Engineer: The target is a DUF4890 domain-containing protein, possibly just one domain of it: MKKLMLIAIAFLTLNALAQDKHNRKDEFKNLSAEEVATLQTKNLTLQLDLTESQQTAVKSLVLKEAKYREQKKAEREEKKKNDDFKKPTKEERYAMANDRLDRQIEMKKQMKAILNAAQYEKWEAIVSEKRKGMFKKRKAKRSERRN

The starting design is a 71-residue minibinder: SVEEILEEIFIEEFEEWLEFHYSDEEIEEMDEELEEVAAIVGDDPGDDELLKTPLDFDFEQFFYENWFFYL

Modelled complex:
Amino acid sequence: MKKLMLIAIAFLTLNALAQDKHNRKDEFKNLSAEEVATLQTKNLTLQLDLTESQQTAVKSLVLKEAKYREQKKAEREEKKKNDDFKKPTKEERYAMANDRLDRQIEMKKQMKAILNAAQYEKWEAIVSEKRKGMFKKRKAKRSERRN
Amino acid sequence: SVEEILEEIFIEEFEEWLEFHYSDEEIEEMDEELEEVAAIVGDDPGDDELLKTPLDFDFEQFFYENWFFYL
């Protein structure tokens, strides 16, 4: 939390003259894959105490993930232009889950090769805590809307 | 705070992801199903609820496509 805040404060102070909540969200949303990889590698360095060689390896991995995210968003935007709103079939859901799990297996393998055991355990805890926190946040926001 | 901004971005993008796959009515039905399951097992069962409904499946798909961005 404090480490991510320090990185974001530096970025946001460079944009101080245009500061509002909407403008800050747009700045984060519009980061390139390279910028995301740089910032998140620094955030992970602060959280996990990465060595310089670990930072290089982690950045390469995060960059691949950032480009994948960009590709998937671009694919959805193209299909949205064609007005193709379609519930996934059972077979499509299976393929999506299989791809996700393969990607998670590969990510864990690569992180285990880069990180020592203590760093790896902490990384897994960070991801798990974020996932659970985001799910709960979405549930809470949804409940507010219905009431 | 920066954490709150990233959480807002996450939620907005997950809603957009759902809207790509489903109609507004289908999303409402999925949320109603989640609430029904939550009432049975409790509001905060933690890890055990993420794979019990179609919405849990979709959340997992979106989260792991984007996890590094929100750390």

Where does it sit?

Analyst: On a mostly helical site rich in lysine and arginine, with hydrophobic patches around target Phe28, Val127, Met134 and Phe135. All structures and binding outcomes here are computational estimates, not measurements.

Engineer: Each round builds on the best design so far, the reference. What comes of Glu60 to Ser with Trp67 to Met, in binder helix 4?

Analyst: Predicted binding is improved, and both carry forward. Ser60 gives up a salt bridge to target Arg131, while Met67 keeps tryptophan's packing against target Met107, Trp123 and Val127. Flexible methionine may fit that patch better, but neither substitution can be credited alone.

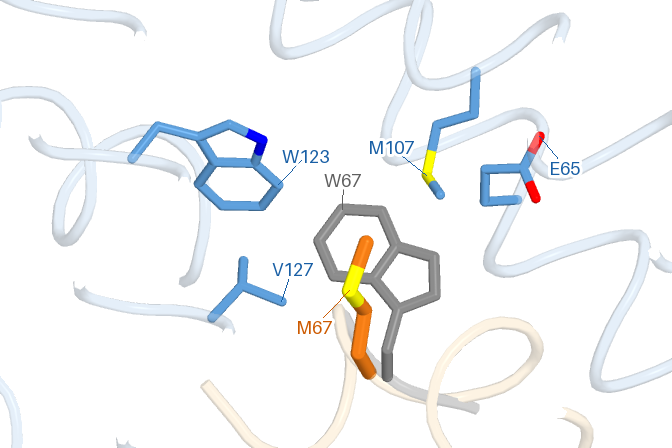
Trp67 to Met, with the old side chain gray, the new one orange, and target Glu65, Met107, Trp123 and Val127 blue. Only one of the repeated predictions is pictured each time, with dashes for its possible hydrogen bonds; the discussion ignores those that don't recur across predictions.

Engineer: And Glu3 to Asp with Phe10 to Lys, in helix 1?

Analyst: Predicted affinity decreases sharply. Glu3 only grazed target Lys130, while Phe10 lay against target Met134. The variant cannot be placed reliably, so a penalty for putting charge on that methionine is only an inference.

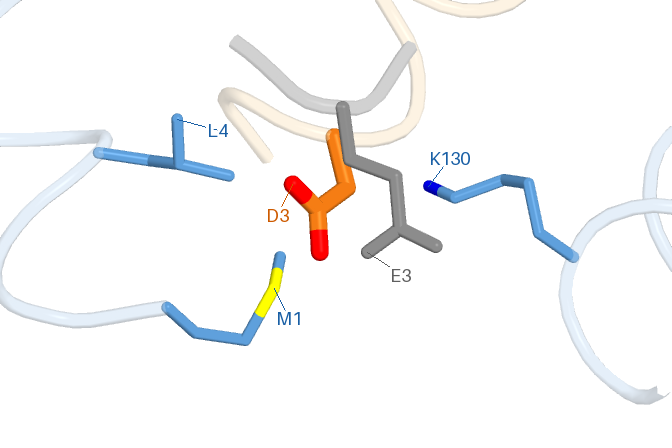
Glu3 to Asp, overlaid on the reference pose, with target Met1, Leu4 and Lys130.

Engineer: What about Glu28 to Asp in helix 2, with Glu65 to Tyr in helix 4?

Analyst: The predicted effect is strongly negative. Asp28 keeps the salt bridges to target Arg142 and Arg146, but Tyr65 loses those to target Arg76 and Arg100, and the binder shifts. The lost charge is a plausible cause, though not isolated.

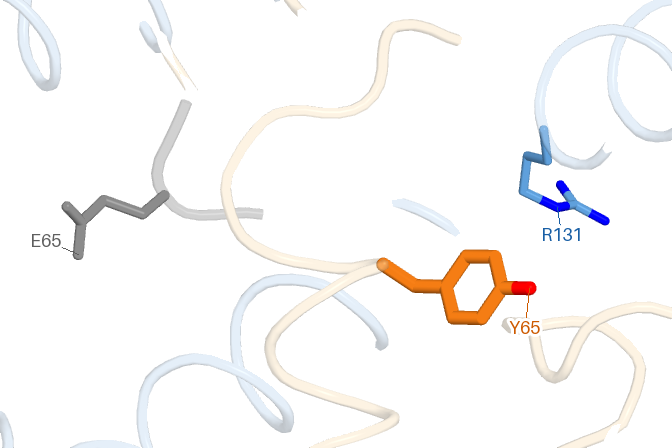
Glu65 to Tyr, with the old binder overlaid on the new pose, and target Arg131.

Engineer: Glu28 to Gln, on its own?

Analyst: Predicted binding is essentially unchanged, so the reference stays. Neutral glutamine loses both salt bridges, but binder Glu35 picks up target Arg146, which may compensate.

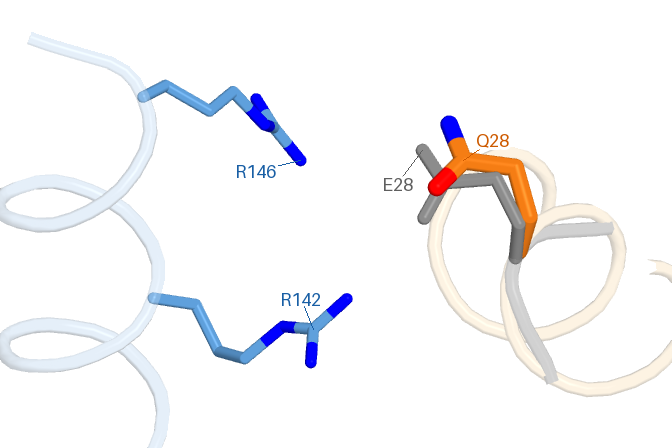
Glu28 to Gln beside target Arg142 and Arg146.

Engineer: How does Asp56 to Gly, in helix 4, fare?

Analyst: Predicted affinity increases, and Gly56 joins the reference. Both residues merely brush target Phe135, so local contacts don't explain it. Elsewhere, binder His21 gains a hydrogen bond to target Arg100, and binder Glu35 and Asp48 pair with target Arg146 and Lys132. Glycine may let the binder settle differently.

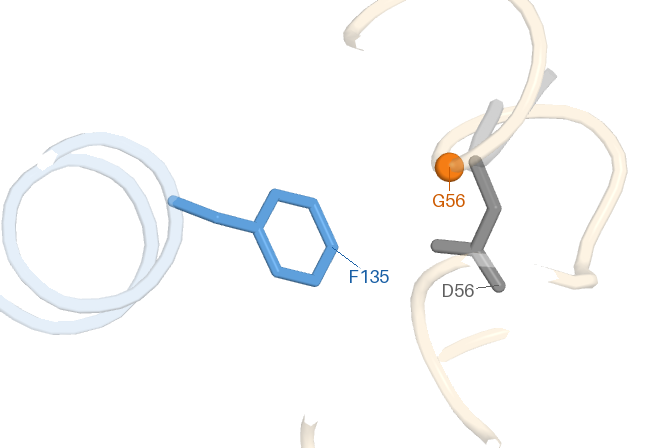
Asp56 to Gly near target Phe135.

Engineer: His21 to Leu, in helix 1?

Analyst: That is expected to be a weaker binder. Leucine rests against target Arg93 and Met96, but the hydrogen bonds to target Arg93 and Arg100 disappear. Its nonpolar side chain cannot replace histidine's bond to Arg100, which may be the cost.

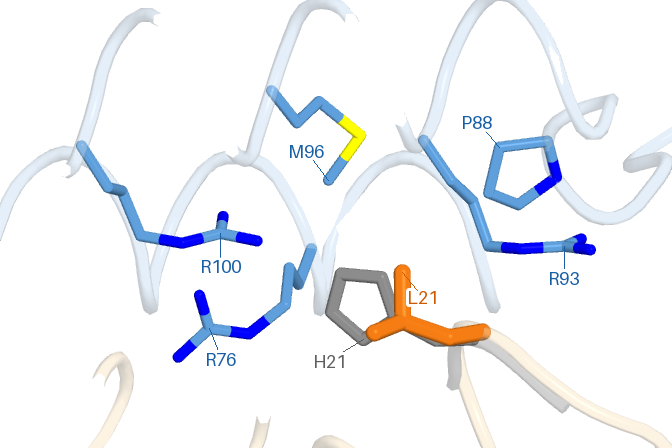
His21 to Leu among target Pro88, Arg93, Met96 and Arg100.

Engineer: What of Ile11 to Asp in helix 1, with Leu51 to Gln in helix 3?

Analyst: Predicted binding is reduced. Ile11 lay along target Lys137, Arg138 and Lys141, and Leu51 against target Phe135, while their polar replacements hardly reach the target. Lysine and arginine have long hydrocarbon stems, so lost nonpolar packing could matter at either position.

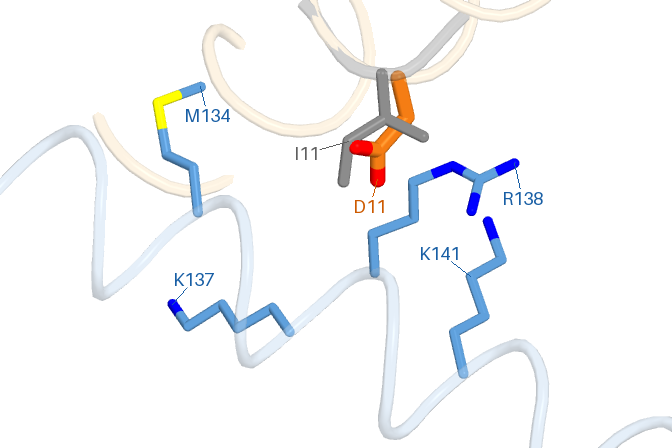
Ile11 to Asp with target Met134, Lys137, Arg138 and Lys141.

Engineer: And Leu34 to Asp, in helix 2?

Analyst: Predicted affinity decreases. Leucine covers target Phe135 and Lys139, which aspartate scarcely contacts. A short, charged side chain is probably a poor partner for the aromatic ring, even with a lysine nearby.

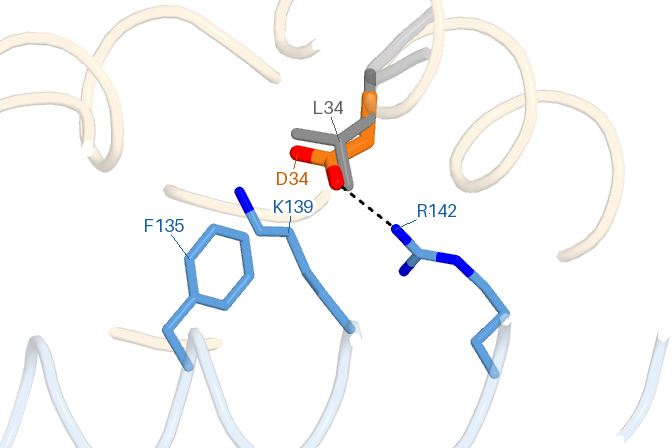
Leu34 to Asp near target Phe135, Lys139 and Arg142.

Engineer: Next door, Glu35 to Asp?

Analyst: The predicted effect is about neutral, and Glu35 stays. The salt bridge moves from target Arg146 to Arg142, while binder Glu28 loses its bridges to both. These pairings seem to rearrange at little cost.

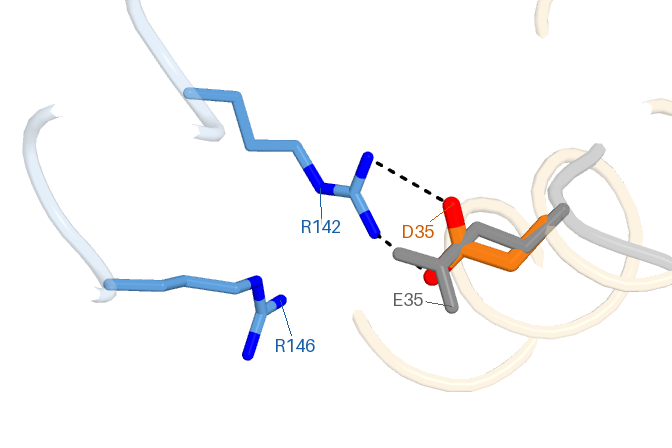
Glu35 to Asp with target Arg142 and Arg146.

Engineer: What does Asp47 to Ile do in helix 3?

Analyst: It is expected to give a stronger binder, which becomes the reference. Aspartate formed salt bridges with target Lys136 and Lys139, whereas isoleucine nestles against target Lys132, Phe135 and Lys136. Binder Glu35 now pairs with target Lys139. Nonpolar cover here appears to be worth more than the original charge pairs.

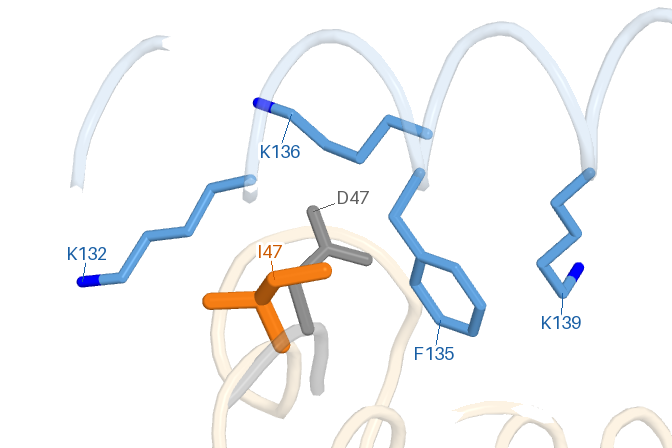
Asp47 to Ile among target Lys132, Phe135, Lys136 and Lys139.

Engineer: Asp43 to Gly, in a loop?

Analyst: Predicted affinity holds about level, so Asp43 stays. Its salt bridge to target Lys139 goes, and glycine makes no lasting contact, suggesting that this bridge is dispensable.

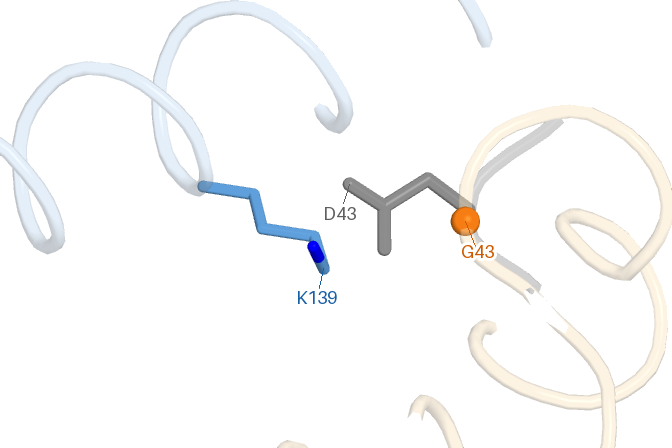
Asp43 to Gly near target Lys139.

Engineer: How about Asp31 to Glu in helix 2, with Ser60 to Asn in helix 4?

Analyst: Predicted binding is about the same, and neither is kept. Glu31 preserves the salt bridges to target Arg138 and Arg142, and Asn60 preserves the hydrogen bond that serine now makes to target Arg131. Similar chemistry seems to do the same jobs.

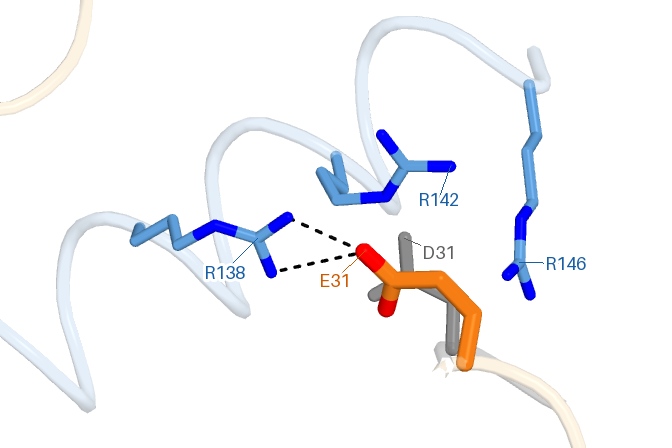
Asp31 to Glu with target Arg138, Arg142 and Arg146.

Engineer: Ile9 to Asp, in helix 1?

Analyst: There is little predicted effect, and the reference stands. Isoleucine leans on target Lys25 and Lys29. Aspartate keeps only Lys29 but adds a salt bridge to it, possibly offsetting the lost packing.

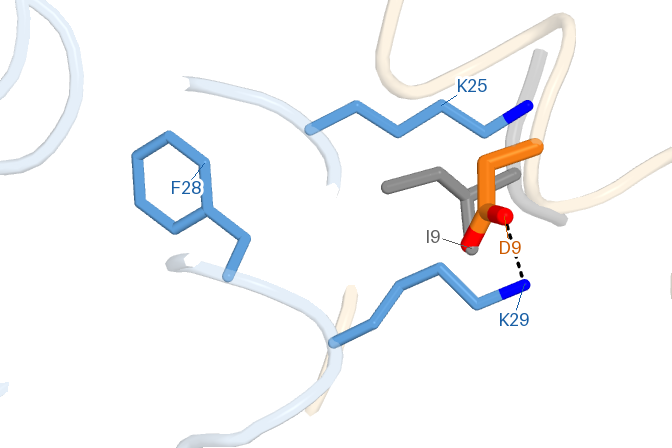
Ile9 to Asp beside target Lys25, Phe28 and Lys29.

Engineer: What does His21 to Leu do on the current reference?

Analyst: In this round predicted binding is roughly unchanged, and His21 stays. Leucine trades a backbone hydrogen bond with target Arg93 for wider packing across target Pro88, Arg93 and Met96. Histidine here has no bond to target Arg100 to lose, which may explain the different outcome.

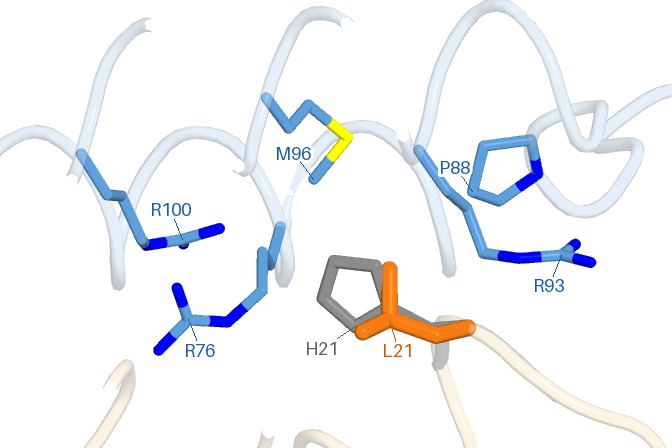
His21 to Leu with target Pro88, Arg93, Met96 and Arg100.

Engineer: And Glu65 to Asp, in helix 4?

Analyst: Predicted affinity barely moves, so it isn't adopted. Aspartate keeps the salt bridge to target Arg100 and exchanges target Arg76 for Arg103. Together with the tyrosine variant, this suggests that charge matters more than length here.

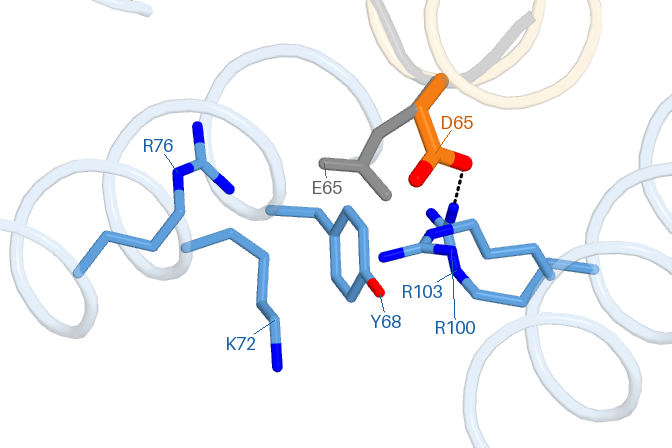
Glu65 to Asp among target Tyr68, Arg76, Arg100 and Arg103.

Engineer: Ile11 to Phe, in helix 1?

Analyst: It is expected to bind about as well, and Ile11 remains. The ring retains target Lys137 and Arg138 and adds target Met134 and Lys141. Isoleucine apparently supplies enough packing already.

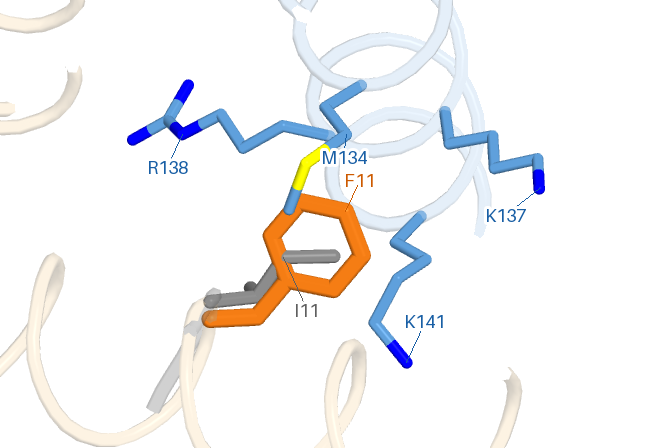
Ile11 to Phe beside target Met134, Lys137, Arg138 and Lys141.

Engineer: At its neighbour, Phe10 to Met?

Analyst: Predicted binding is effectively unchanged, leaving Phe10 in place. Both side chains sit against target Met134, so this contact seems not to need an aromatic ring.

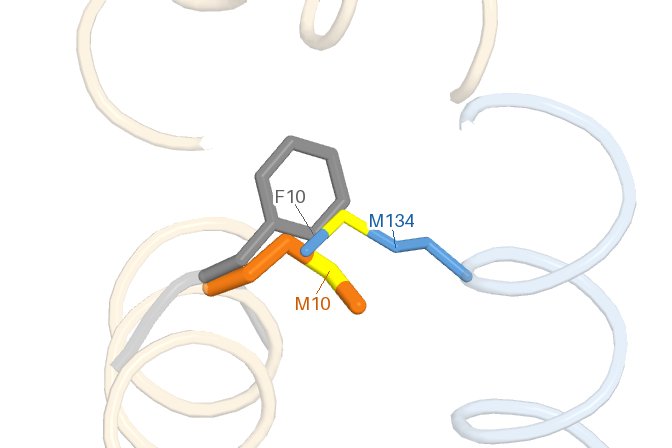
Phe10 to Met with target Met134.

Engineer: What comes of His21 to Asp in helix 1, with Ser60 to Asn in helix 4?

Analyst: Predicted binding is greatly reduced. His21 engaged target Arg93 and Ser60 target Arg131, but the variant has no trustworthy placement from which to read new contacts. Asn60 was tolerated alongside Glu31, which points toward Asp21 without isolating it.

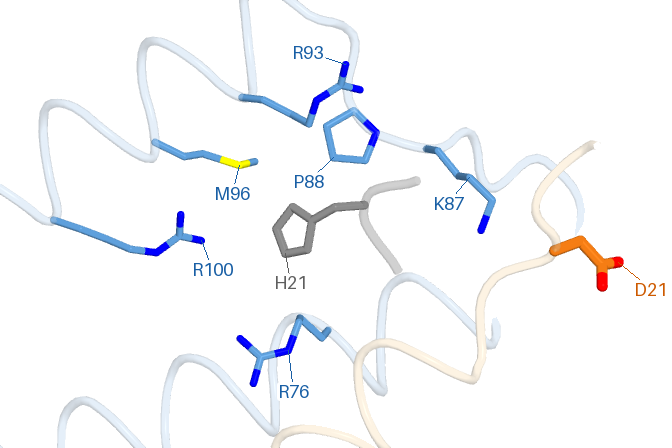
His21 to Asp, overlaid on the reference pose, with target Pro88, Arg93, Met96 and Arg100.

Engineer: Phe20 to Val, in helix 1?

Analyst: The predicted effect is negligible, and Phe20 stays. Valine loses target Pro88 but still meets target Arg76, Lys79, Lys80 and Phe85, so a smaller hydrophobic group appears sufficient.

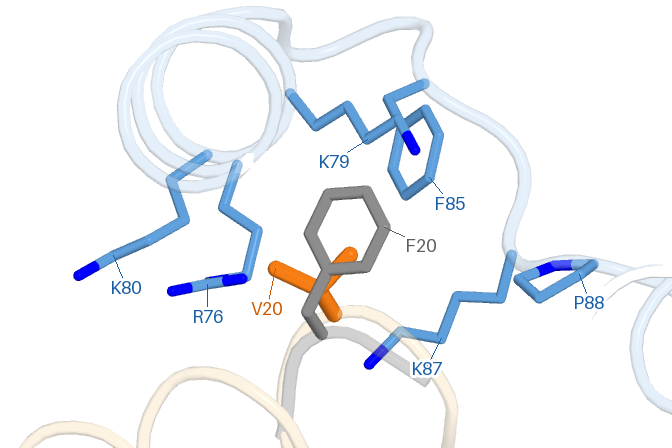
Phe20 to Val among target Arg76, Lys79, Lys80, Phe85 and Pro88.

Engineer: Which design is best overall?

Analyst: The one carrying Glu60 to Ser, Trp67 to Met, Asp56 to Gly and Asp47 to Ile. Its interface is confidently modelled, and it is expected to be a much stronger binder than the start.

Its sequence is: SVEEILEEIFIEEFEEWLEFHYSDEEIEEMDEELEEVAAIVGDDPGIDELLKTPLGFDFSQFFYENMFFYL

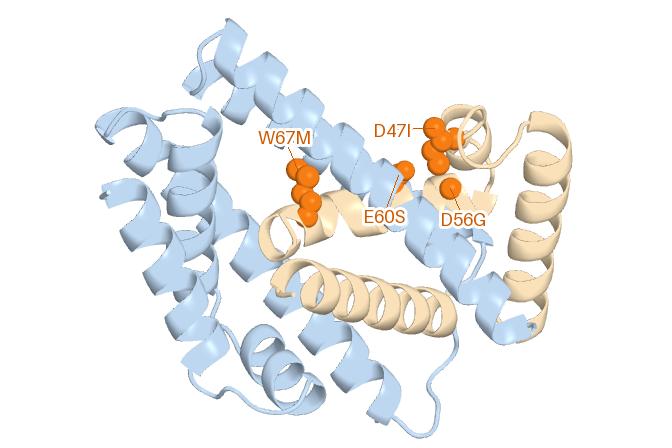
The final complex, target pale blue and binder pale orange, with side chains that differ from the start as orange spheres.

Engineer: So what does this target want from a binder?

Analyst: The predictions favor hydrophobic packing surrounded by acidic partners for the target's positive charges. In helix 4, binder Phe59, Phe63, Tyr64 and Met67 cover a surface that includes target Trp123, Val127 and Phe135, while binder Phe68 and Phe69 make backbone hydrogen bonds to target Gln40. Of these binder positions, only 67 is varied.

They also favor nonpolar side chains at binder positions 34 and 47 against target Phe135, at 10 against target Met134, and at 11 along target Lys137 and Arg138. Elsewhere on the binder, glycine suits 56, a small polar residue suits 60, and either acid serves at 31 and 65. Histidine is the safest choice at 21, while the charges at 28 and 43 each look dispensable.

The main thing to avoid is assuming that a basic target wants acid everywhere. Aspartate is tolerated at binder position 9 but is predicted to bind less well than a hydrophobic residue at 34 and 47. Paired substitutions also warn, less conclusively, against Lys10, Asp11, Asp21, Gln51 and Tyr65 in the binder.